Nanobody variants against ribosomal protein S25

The target was 30S ribosomal protein S25 from the TACK group, or possibly one domain of it: MSEKQKEKIVRSVEVTQEMLNEMKKALKRAKVVTPQSIAESYGIKVSVAKRILRELEKEGVVIYVNGNSKLKIYKGVES

The starting nanobody, numbered sequentially along its chain, was: QVQLVESGGGSVQAGGSLRLSCAASGNTSSIKEMGWFRQGPGKEREGVASISLISGSAYYTDSVKGRFTISQDNAKNTIYLQMNSLKPEDTAMYFCAGAKIVIPGRLETDAYDYWGRGTQVTVSS

Predicted complex (target, then binder):
């Protein structure tokens, strides 16, 4: 399975490519980001929001700021 | 508790311009995306343009690209539709709509939660 197919399979569980592109644009400048705030704004499960934030951190879109295993707080890299 | 009120409709000659406004009031923090729809005589309501109130990303139906521009004010309580190079085919009742979640690129009526009463745009040849 190609890398593009793997990305589509992961995102198609709970989000579209358009929504992911929107998240990257919005969150890059956000001063405070939590899995809960993402879940509310985009209508997705908190578990999905947590996975997305880990991926966006790896991509350099958001920065982990503070938290524990139950609550992680991020900010946008351009905030 | 959310109200959407359109204004700026009217009659113009083909080739003219109009600017529509939509003011949101009430629980406006619940609105994450806003858009414009239109319904011409004997036609179904169709999406025209939308904008994410979170990222500012805008989307347009093909028939209006390059002619119409959606925008928002700094307070994100009002959106606009600048309509240039108007054609008789643009004649329609124009409706403002809002959604509780971000729905990028979705110009479908069933994706929107809040609706205004509409403002008439008439383009004569």
């Amino acid at each position: 399975m190609s890398e593009k197919q793997k990305e589509k399979i992961v995102r198609s569980v709970e989000v579209t490519q358009e929504m992911l592109n929107e998240m990257k644009k919005a969150l890059k400048r956000a001063k405070v980001v939590t899995p809960q705030s993402i879940a509310e704004s985009y209508g997705i499960k908190v578990s999905v929001a947590k996975r997305i934030l880990r991926e966006l951190e790896k991509e350099g879109v958001v920065i982990y700021v503070n938290g524990n295993s139950k609550l992680k707080i991020y900010k946008g890299v351009e905030s | 508790q959310v109200q959407l009120v359109e204004s700026g409709g009217g009659s113009v000659q083909a080739g003219g311009s109009l600017r529509l406004s939509c003011a949101a009031s009430g629980n406006t923090s619940s609105i994450k995306e806003m858009g414009w729809f239109r319904q011409g005589p004997g036609k179904e309501r169709e999406g025209v343009a939308s904008i994410s109130l979170i990222s500012g990303s805008a989307y347009y139906t093909d028939s209006v690209k390059g002619r119409f521009t959606i925008s928002q004010d700094n307070a994100k309580n009002t959106i606009y539709l600048q309509m240039n190079s108007l054609k008789p085919e643009d004649t329609a009742m124009y409706f403002c709509a809002g959604a509780k979640i971000v729905i990028p690129g979705r110009l479908e009526t069933d994706a929107y939660d809040y609706w205004g009463r509409g403002t008439q745009v008439t383009v004569s040849s």

All structures and effects on binding were computed, not measured.

1. The first variant was S52Y/V102Y. In the starting binder, our parent, S52 in CDR2 hydrogen-bonded to target E22, while V102 in CDR3 lay against target E22 and Y42 and made a backbone-to-backbone hydrogen bond with S41. Predicted binding was greatly reduced, so the parent was kept. No reliable complex emerged, perhaps because two aromatic rings needed more room than there was around E22.

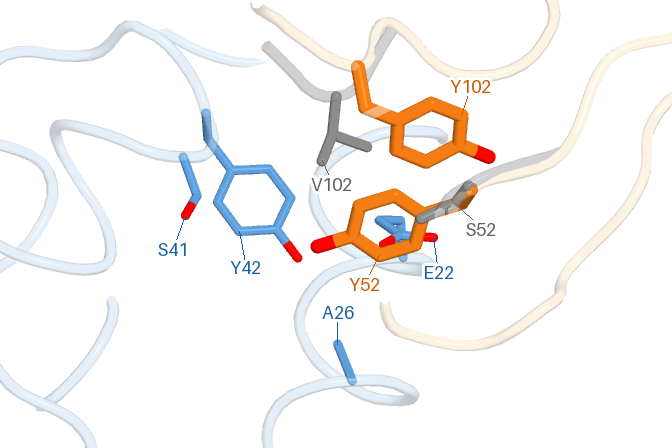
S52Y/V102Y is overlaid on the parent's pose, with old side chains gray, new ones orange, and target E22, A26, S41 and Y42 blue. The close-ups each come from a single predicted structure, whose polar contacts are dashed; the description keeps to bonds found in a majority of the models.

2. S55T/V102I added a carbon to each of two side chains. S55 in CDR2 had hydrogen-bonded to target E22 and touched K25 and A26, and V102 also bordered E22. The pair was predicted to impair binding severely and was dropped. The binder's placement became uncertain, suggesting a tight fit at one or both positions.

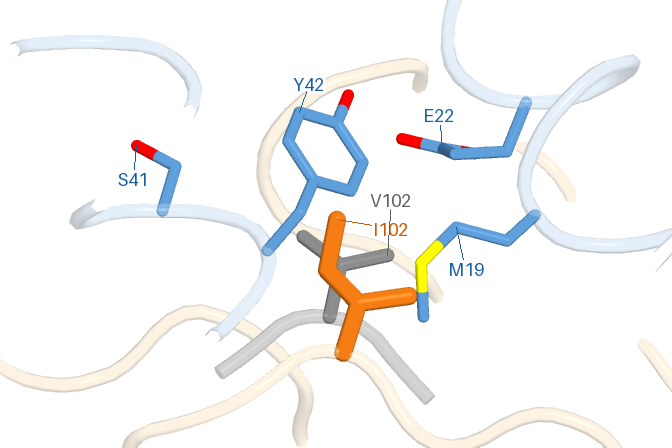
V102I is superimposed on the parent's pose beside target M19, E22, S41 and Y42.

3. S55G/S57T/P104R changed S55, its CDR2 neighbor S57, which hydrogen-bonded to target K25, and P104 in CDR3, which rested on target E18, M19 and E22. The modelled interaction got much weaker, and the parent stayed. With no dependable structure, there were no contacts to explain why.

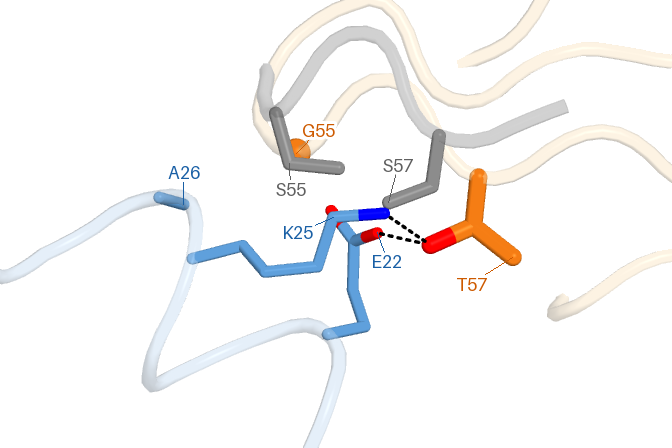
S55G/S57T is shown with target E22, K25 and A26.

4. S55V/I101T removed the S55 hydroxyl that bonded to target E22 and put a hydroxyl at CDR3 position 101, where isoleucine had touched target S41, Y42 and G43. This was predicted to be very damaging and was discarded. The binder could not be placed reliably, and either the lost hydrogen bond or altered packing could have been responsible.

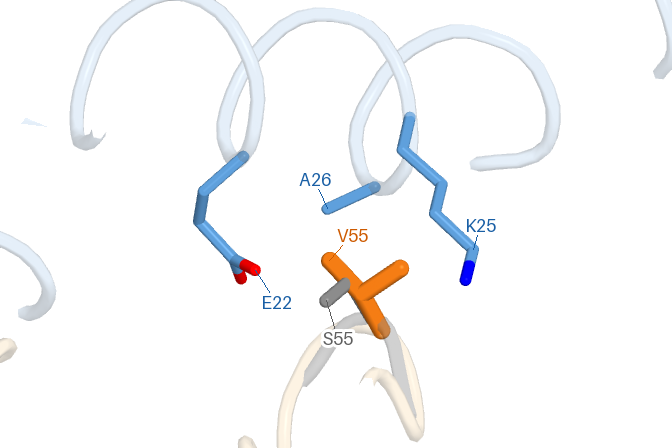
S55V is laid onto the parent's pose near target E22, K25 and A26.

5. S52A/S55G trimmed both binder serines that hydrogen-bonded to target E22. Predicted binding fell sharply, leaving the parent in place. No clear binding mode remained. A carboxylate at an interface generally needs hydrogen-bond donors, and removing two hydroxyls together may have left E22 short of partners.

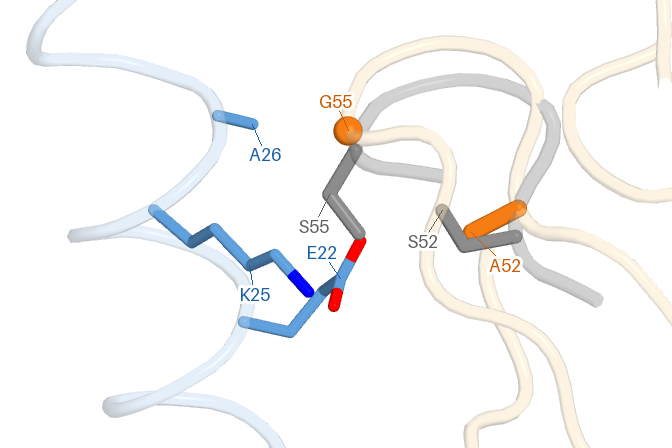
S52A/S55G appears alongside target E22, K25 and A26.

6. S57Y/I101Y/V102Y put tyrosines where the binder had bonded to target K25 and covered E22 and the stretch from S41 to G43. The set was predicted to be highly harmful and was not kept. It gave no trustworthy complex, with the added bulk a plausible cause.

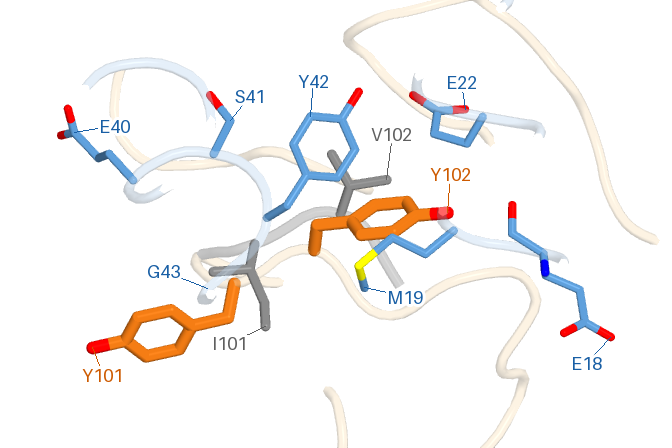
I101Y/V102Y is overlaid on the parent's pose among target E18, M19, E22, S41, Y42 and G43.

7. I54Y/V102W enlarged I54 in CDR2, which touched target A26, and V102, which sat against target E22 and Y42. The modelled interaction weakened greatly, so the parent was retained. The binder's orientation was unresolved, and crowding by the rings was again a reasonable guess.

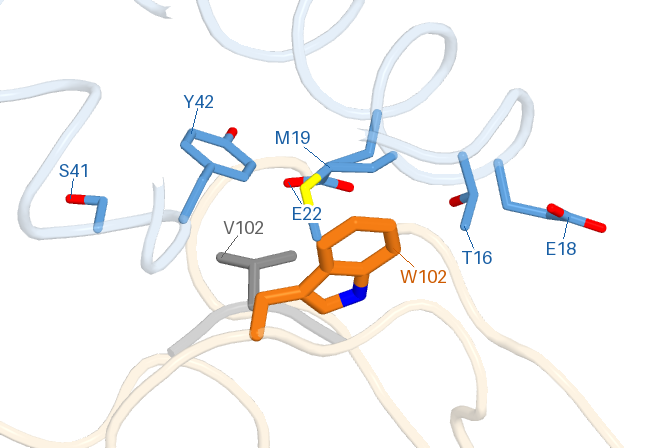
V102W is placed on the parent's pose with target E18, M19, E22, S41 and Y42.

8. S57E/I101Y replaced the serine bonded to target K25 and the isoleucine lying over target S41, Y42 and G43. Predicted binding was reduced, and the variant was set aside. E57 packed against K25 and formed a salt bridge with it, but binder S55 lost its K25 contact, and Y101 touched only Y42 and G43. An exposed salt bridge often gains little over contact with water, and this one may not have repaid the lost packing.

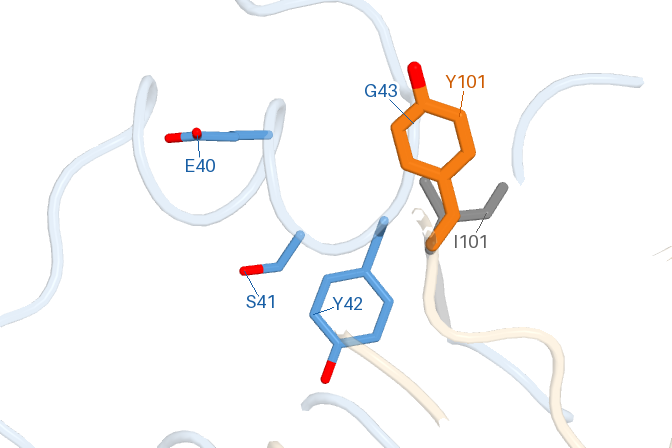
I101Y is shown beside target E40, S41, Y42 and G43.

9. I54M/S55K/I101N altered the CDR2 pair facing target E22, K25 and A26, along with the isoleucine over target S41 to G43. These mutations were predicted to impair binding heavily and were dropped. No convincing arrangement was found. Lysine may have been too long for position 55, or asparagine too polar for 101.

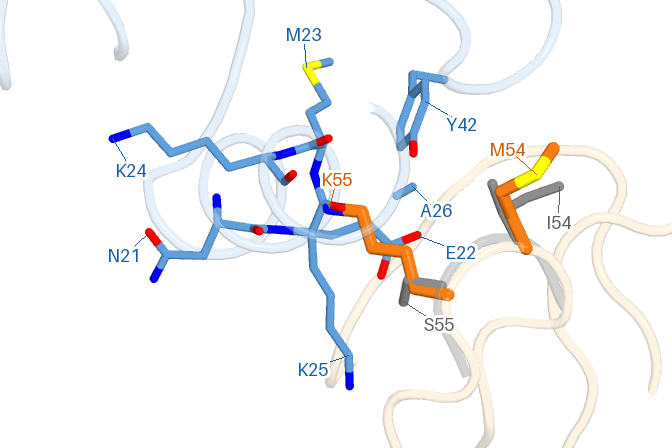
I54M/S55K is superimposed on the parent's pose near target E22, K25, A26 and Y42.

10. I54V/V102N shortened the side chain on target A26 and made the one on target E22 and Y42 polar. The parent stayed, as predicted binding was far lower. The complex was too uncertain to read, though an amide would probably suit the Y42 ring less well than valine did.

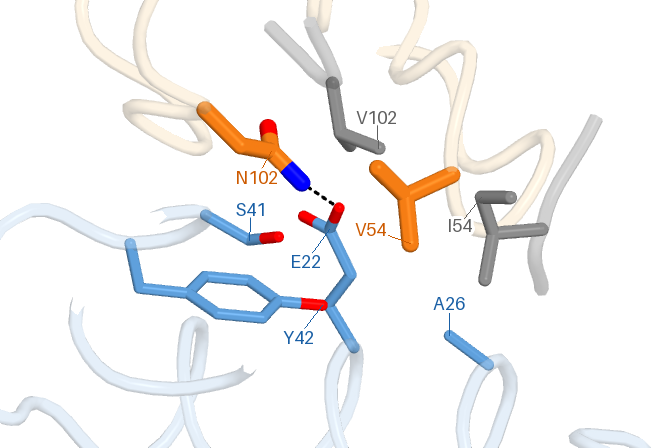
I54V/V102N appears with target E22, A26, S41 and Y42.

11. K32S/I101L changed K32 in CDR1, which only grazed target S41, and shifted the branch point of the side chain over target S41 to G43. The combination was predicted to be severely damaging and was discarded. No reliable placement survived. Shape at 101 could have mattered, as could the loss of the lysine's charge.

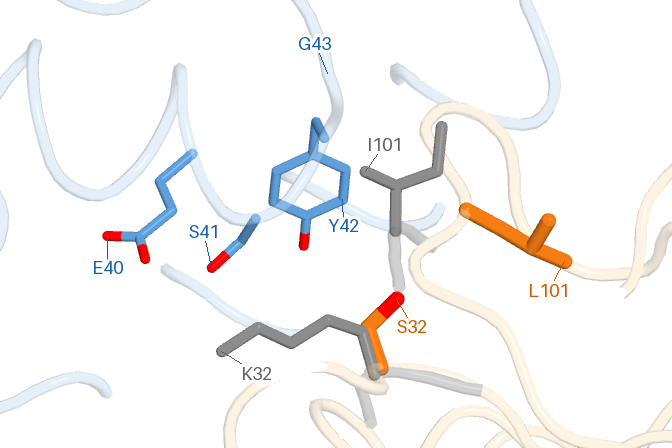
K32S/I101L is laid onto the parent's pose by target E40, S41, Y42 and G43.

12. S52A/S55Y exchanged the two serines bonded to target E22 for a methyl group and a phenol. The modelled interaction became much weaker, and the parent was kept. The geometry was uncertain, but as in variant 5, E22 had presumably lost two well-positioned donors.

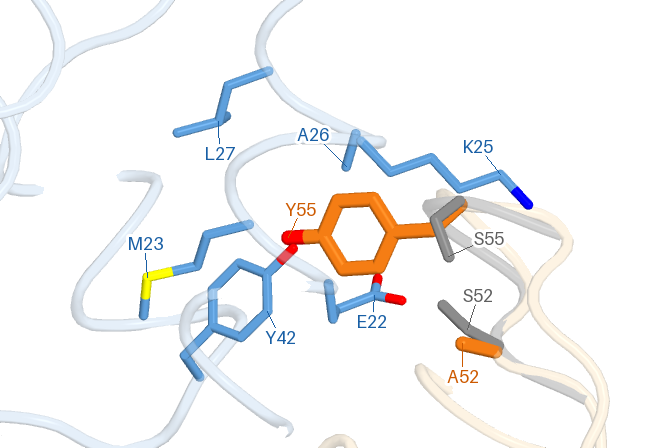
S52A/S55Y is overlaid on the parent's pose with target E22, K25, A26 and Y42.

13. K32Q/V102N placed amides where lysine had brushed target S41 and valine had met target E22 and Y42. This was predicted to be very harmful and was not carried on. No credible complex formed in the prediction. Together with variant 10, that hinted at a need for a nonpolar residue at 102, although V102N was never tested alone.

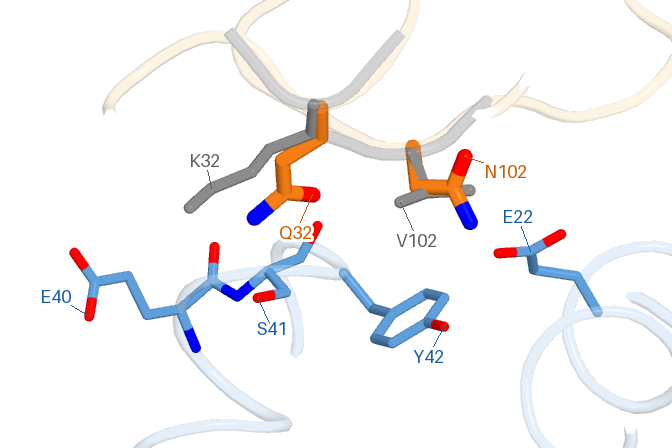
K32Q/V102N is set on the parent's pose beside target E22, E40, S41 and Y42.

14. S55G/S57T/I103S changed the serines bonded to target E22 and K25, plus I103 in CDR3, which had no lasting target contact. Predicted binding was improved, and this variant became the parent. G55 now bonded to E22 through its backbone. T57 kept the K25 bond, packed against E22 and hydrogen-bonded to it through both backbone and side chain, while S103 made no persistent contact. Glycine may have let the loop wrap more closely around the carboxylate. Yet variant 3 shared both CDR2 mutations, so the residues at 103 and 104 apparently mattered too.

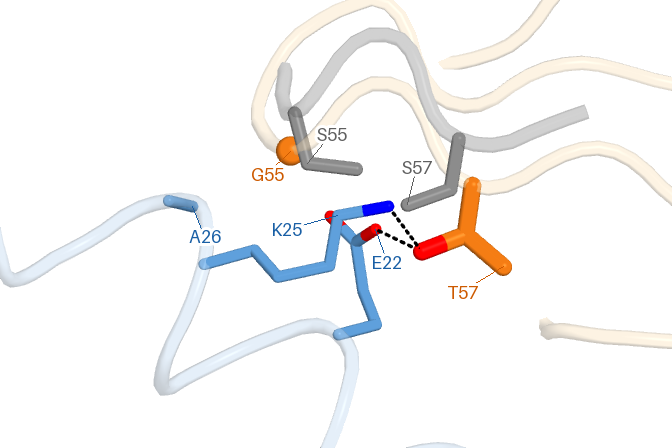
S55G/S57T is shown facing target E22, K25 and A26.

15. E33D/I54L shortened E33 in CDR1, which had no stable target contact, and reshaped I54, which in this parent touched target A26 and Y42. The pair was predicted to be advantageous and was carried forward. L54 touched only Y42, D33 remained without a steady partner, and binder K32 now packed against target S41. A subtle settling of the loops could have helped, but neither mutation could be credited alone.

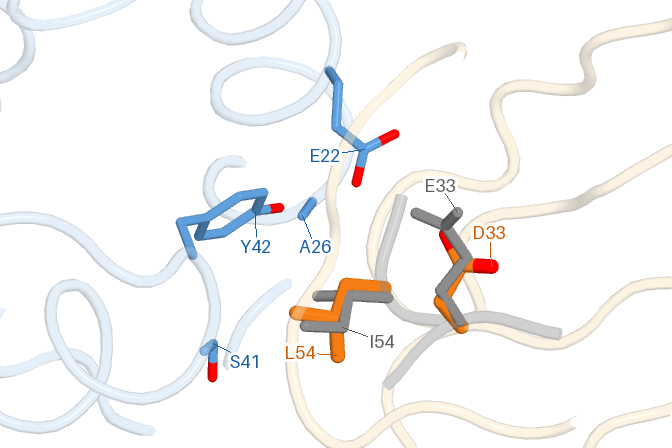
E33D/I54L appears with target E22, A26, S41 and Y42.

16. P104R/R106K replaced the proline on target E18, M19 and E22, and a CDR3 arginine with no regular target contact. The modelled interaction got stronger, making this the new parent. R104 kept the M19 contact and hydrogen-bonded to the backbone of E14 in a target loop, while K106 made no lasting contact. Arginine's reach may have helped. However, this design contained all three mutations of variant 3, so their value seemed to depend on the surrounding sequence in a way the contacts did not explain.

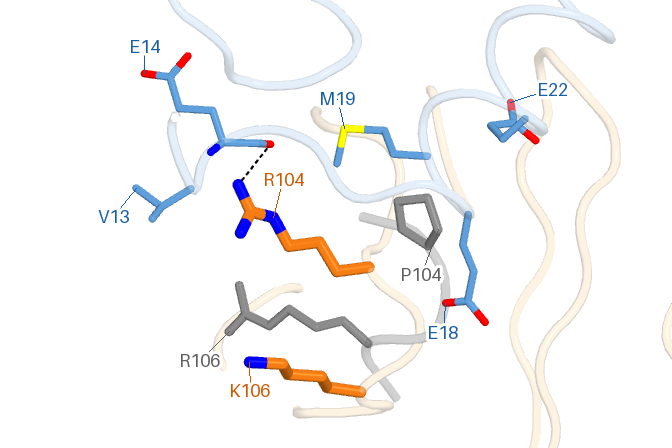
P104R/R106K is shown with target V13, E14, E18, M19 and E22.

17. T28I/G55S changed T28 in CDR1, which had no consistent target contact, and restored serine where the glycine backbone bonded to target E22. Predicted binding was sharply reduced, and the parent stood. I28 gained no contact. S55 bonded to E22 and touched K25 and A26 again, but binder T57 lost its backbone bond and packing with E22. The serine probably made its own contacts at its neighbor's expense.

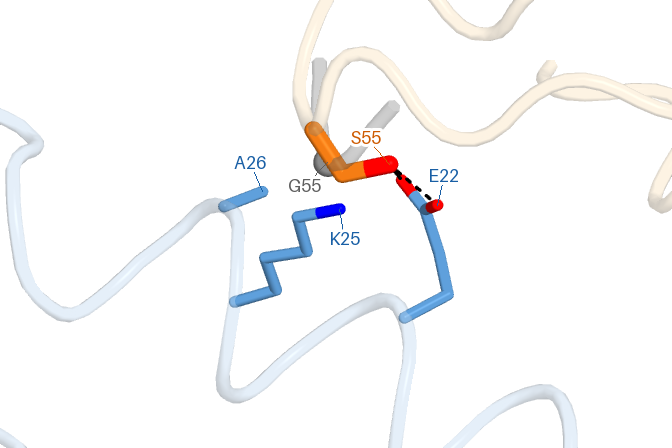
G55S is shown next to target E22, K25 and A26.

18. L54I/G55S returned two positions to their starting residues, replacing the leucine on target Y42 and the glycine bonded to target E22. This was predicted to impair binding greatly and was dropped. I54 touched A26 and Y42, and S55 bonded to E22 while packing against E22, K25 and A26. Binder T57, however, lost all its contacts with E22. Both G55S variants had loosened T57's hold, suggesting that glycine and threonine worked as a pair.

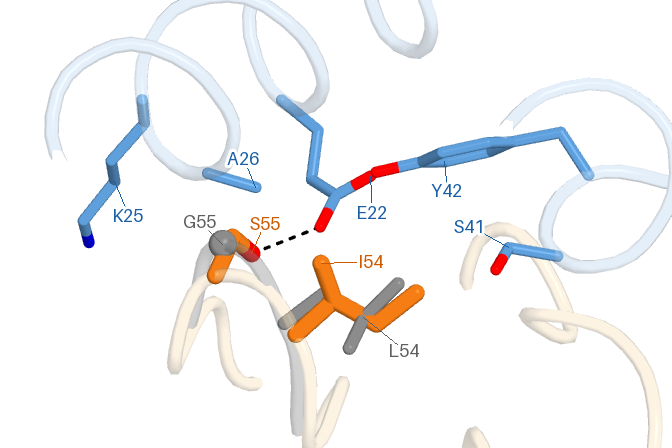
L54I/G55S appears beside target E22, K25, A26, S41 and Y42.

The best design was variant 16, carrying E33D/I54L/S55G/S57T/I103S/P104R/R106K. Its predicted binding was far better than the starting nanobody's, and its interface was modelled with confidence.

Its sequence was: QVQLVESGGGSVQAGGSLRLSCAASGNTSSIKDMGWFRQGPGKEREGVASISLLGGTAYYTDSVKGRFTISQDNAKNTIYLQMNSLKPEDTAMYFCAGAKIVSRGKLETDAYDYWGRGTQVTVSS

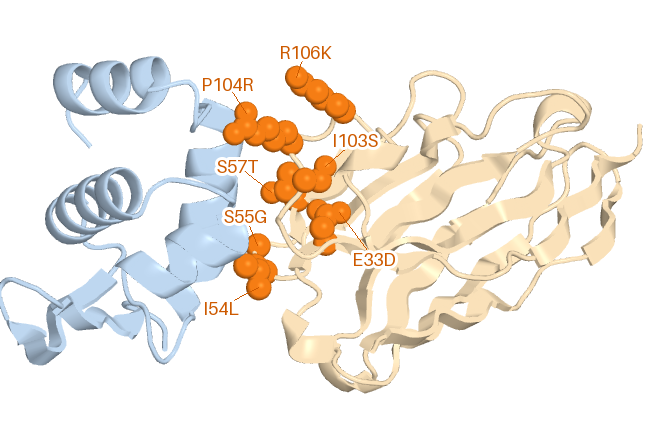
The whole final complex is shown with the target pale blue, the binder pale orange, and side chains that differ from the start as orange spheres.

What did this target want from a binder? Above all, the predictions favored hydrogen-bond donors gathered around E22 on a target helix. The binder supplied them through the S52 hydroxyl, the G55 backbone and T57, which also bonded to target K25. Around target Y42, they favored medium-sized aliphatic side chains: binder L54, I101 and V102, the last also pairing its backbone with target S41. At the edges, binder K32 lay on target S41, binder Y59 on target E18, and the long R104 side chain touched target M19 and reached the E14 backbone.

The predictions disfavored variants that removed both hydroxyls at 52 and 55, restored serine at 55 once T57 was present, replaced I101, or made 102 larger or polar. Since every variant carried several mutations, these preferences were inferences about combinations, and the same mutations could fare very differently in another parent.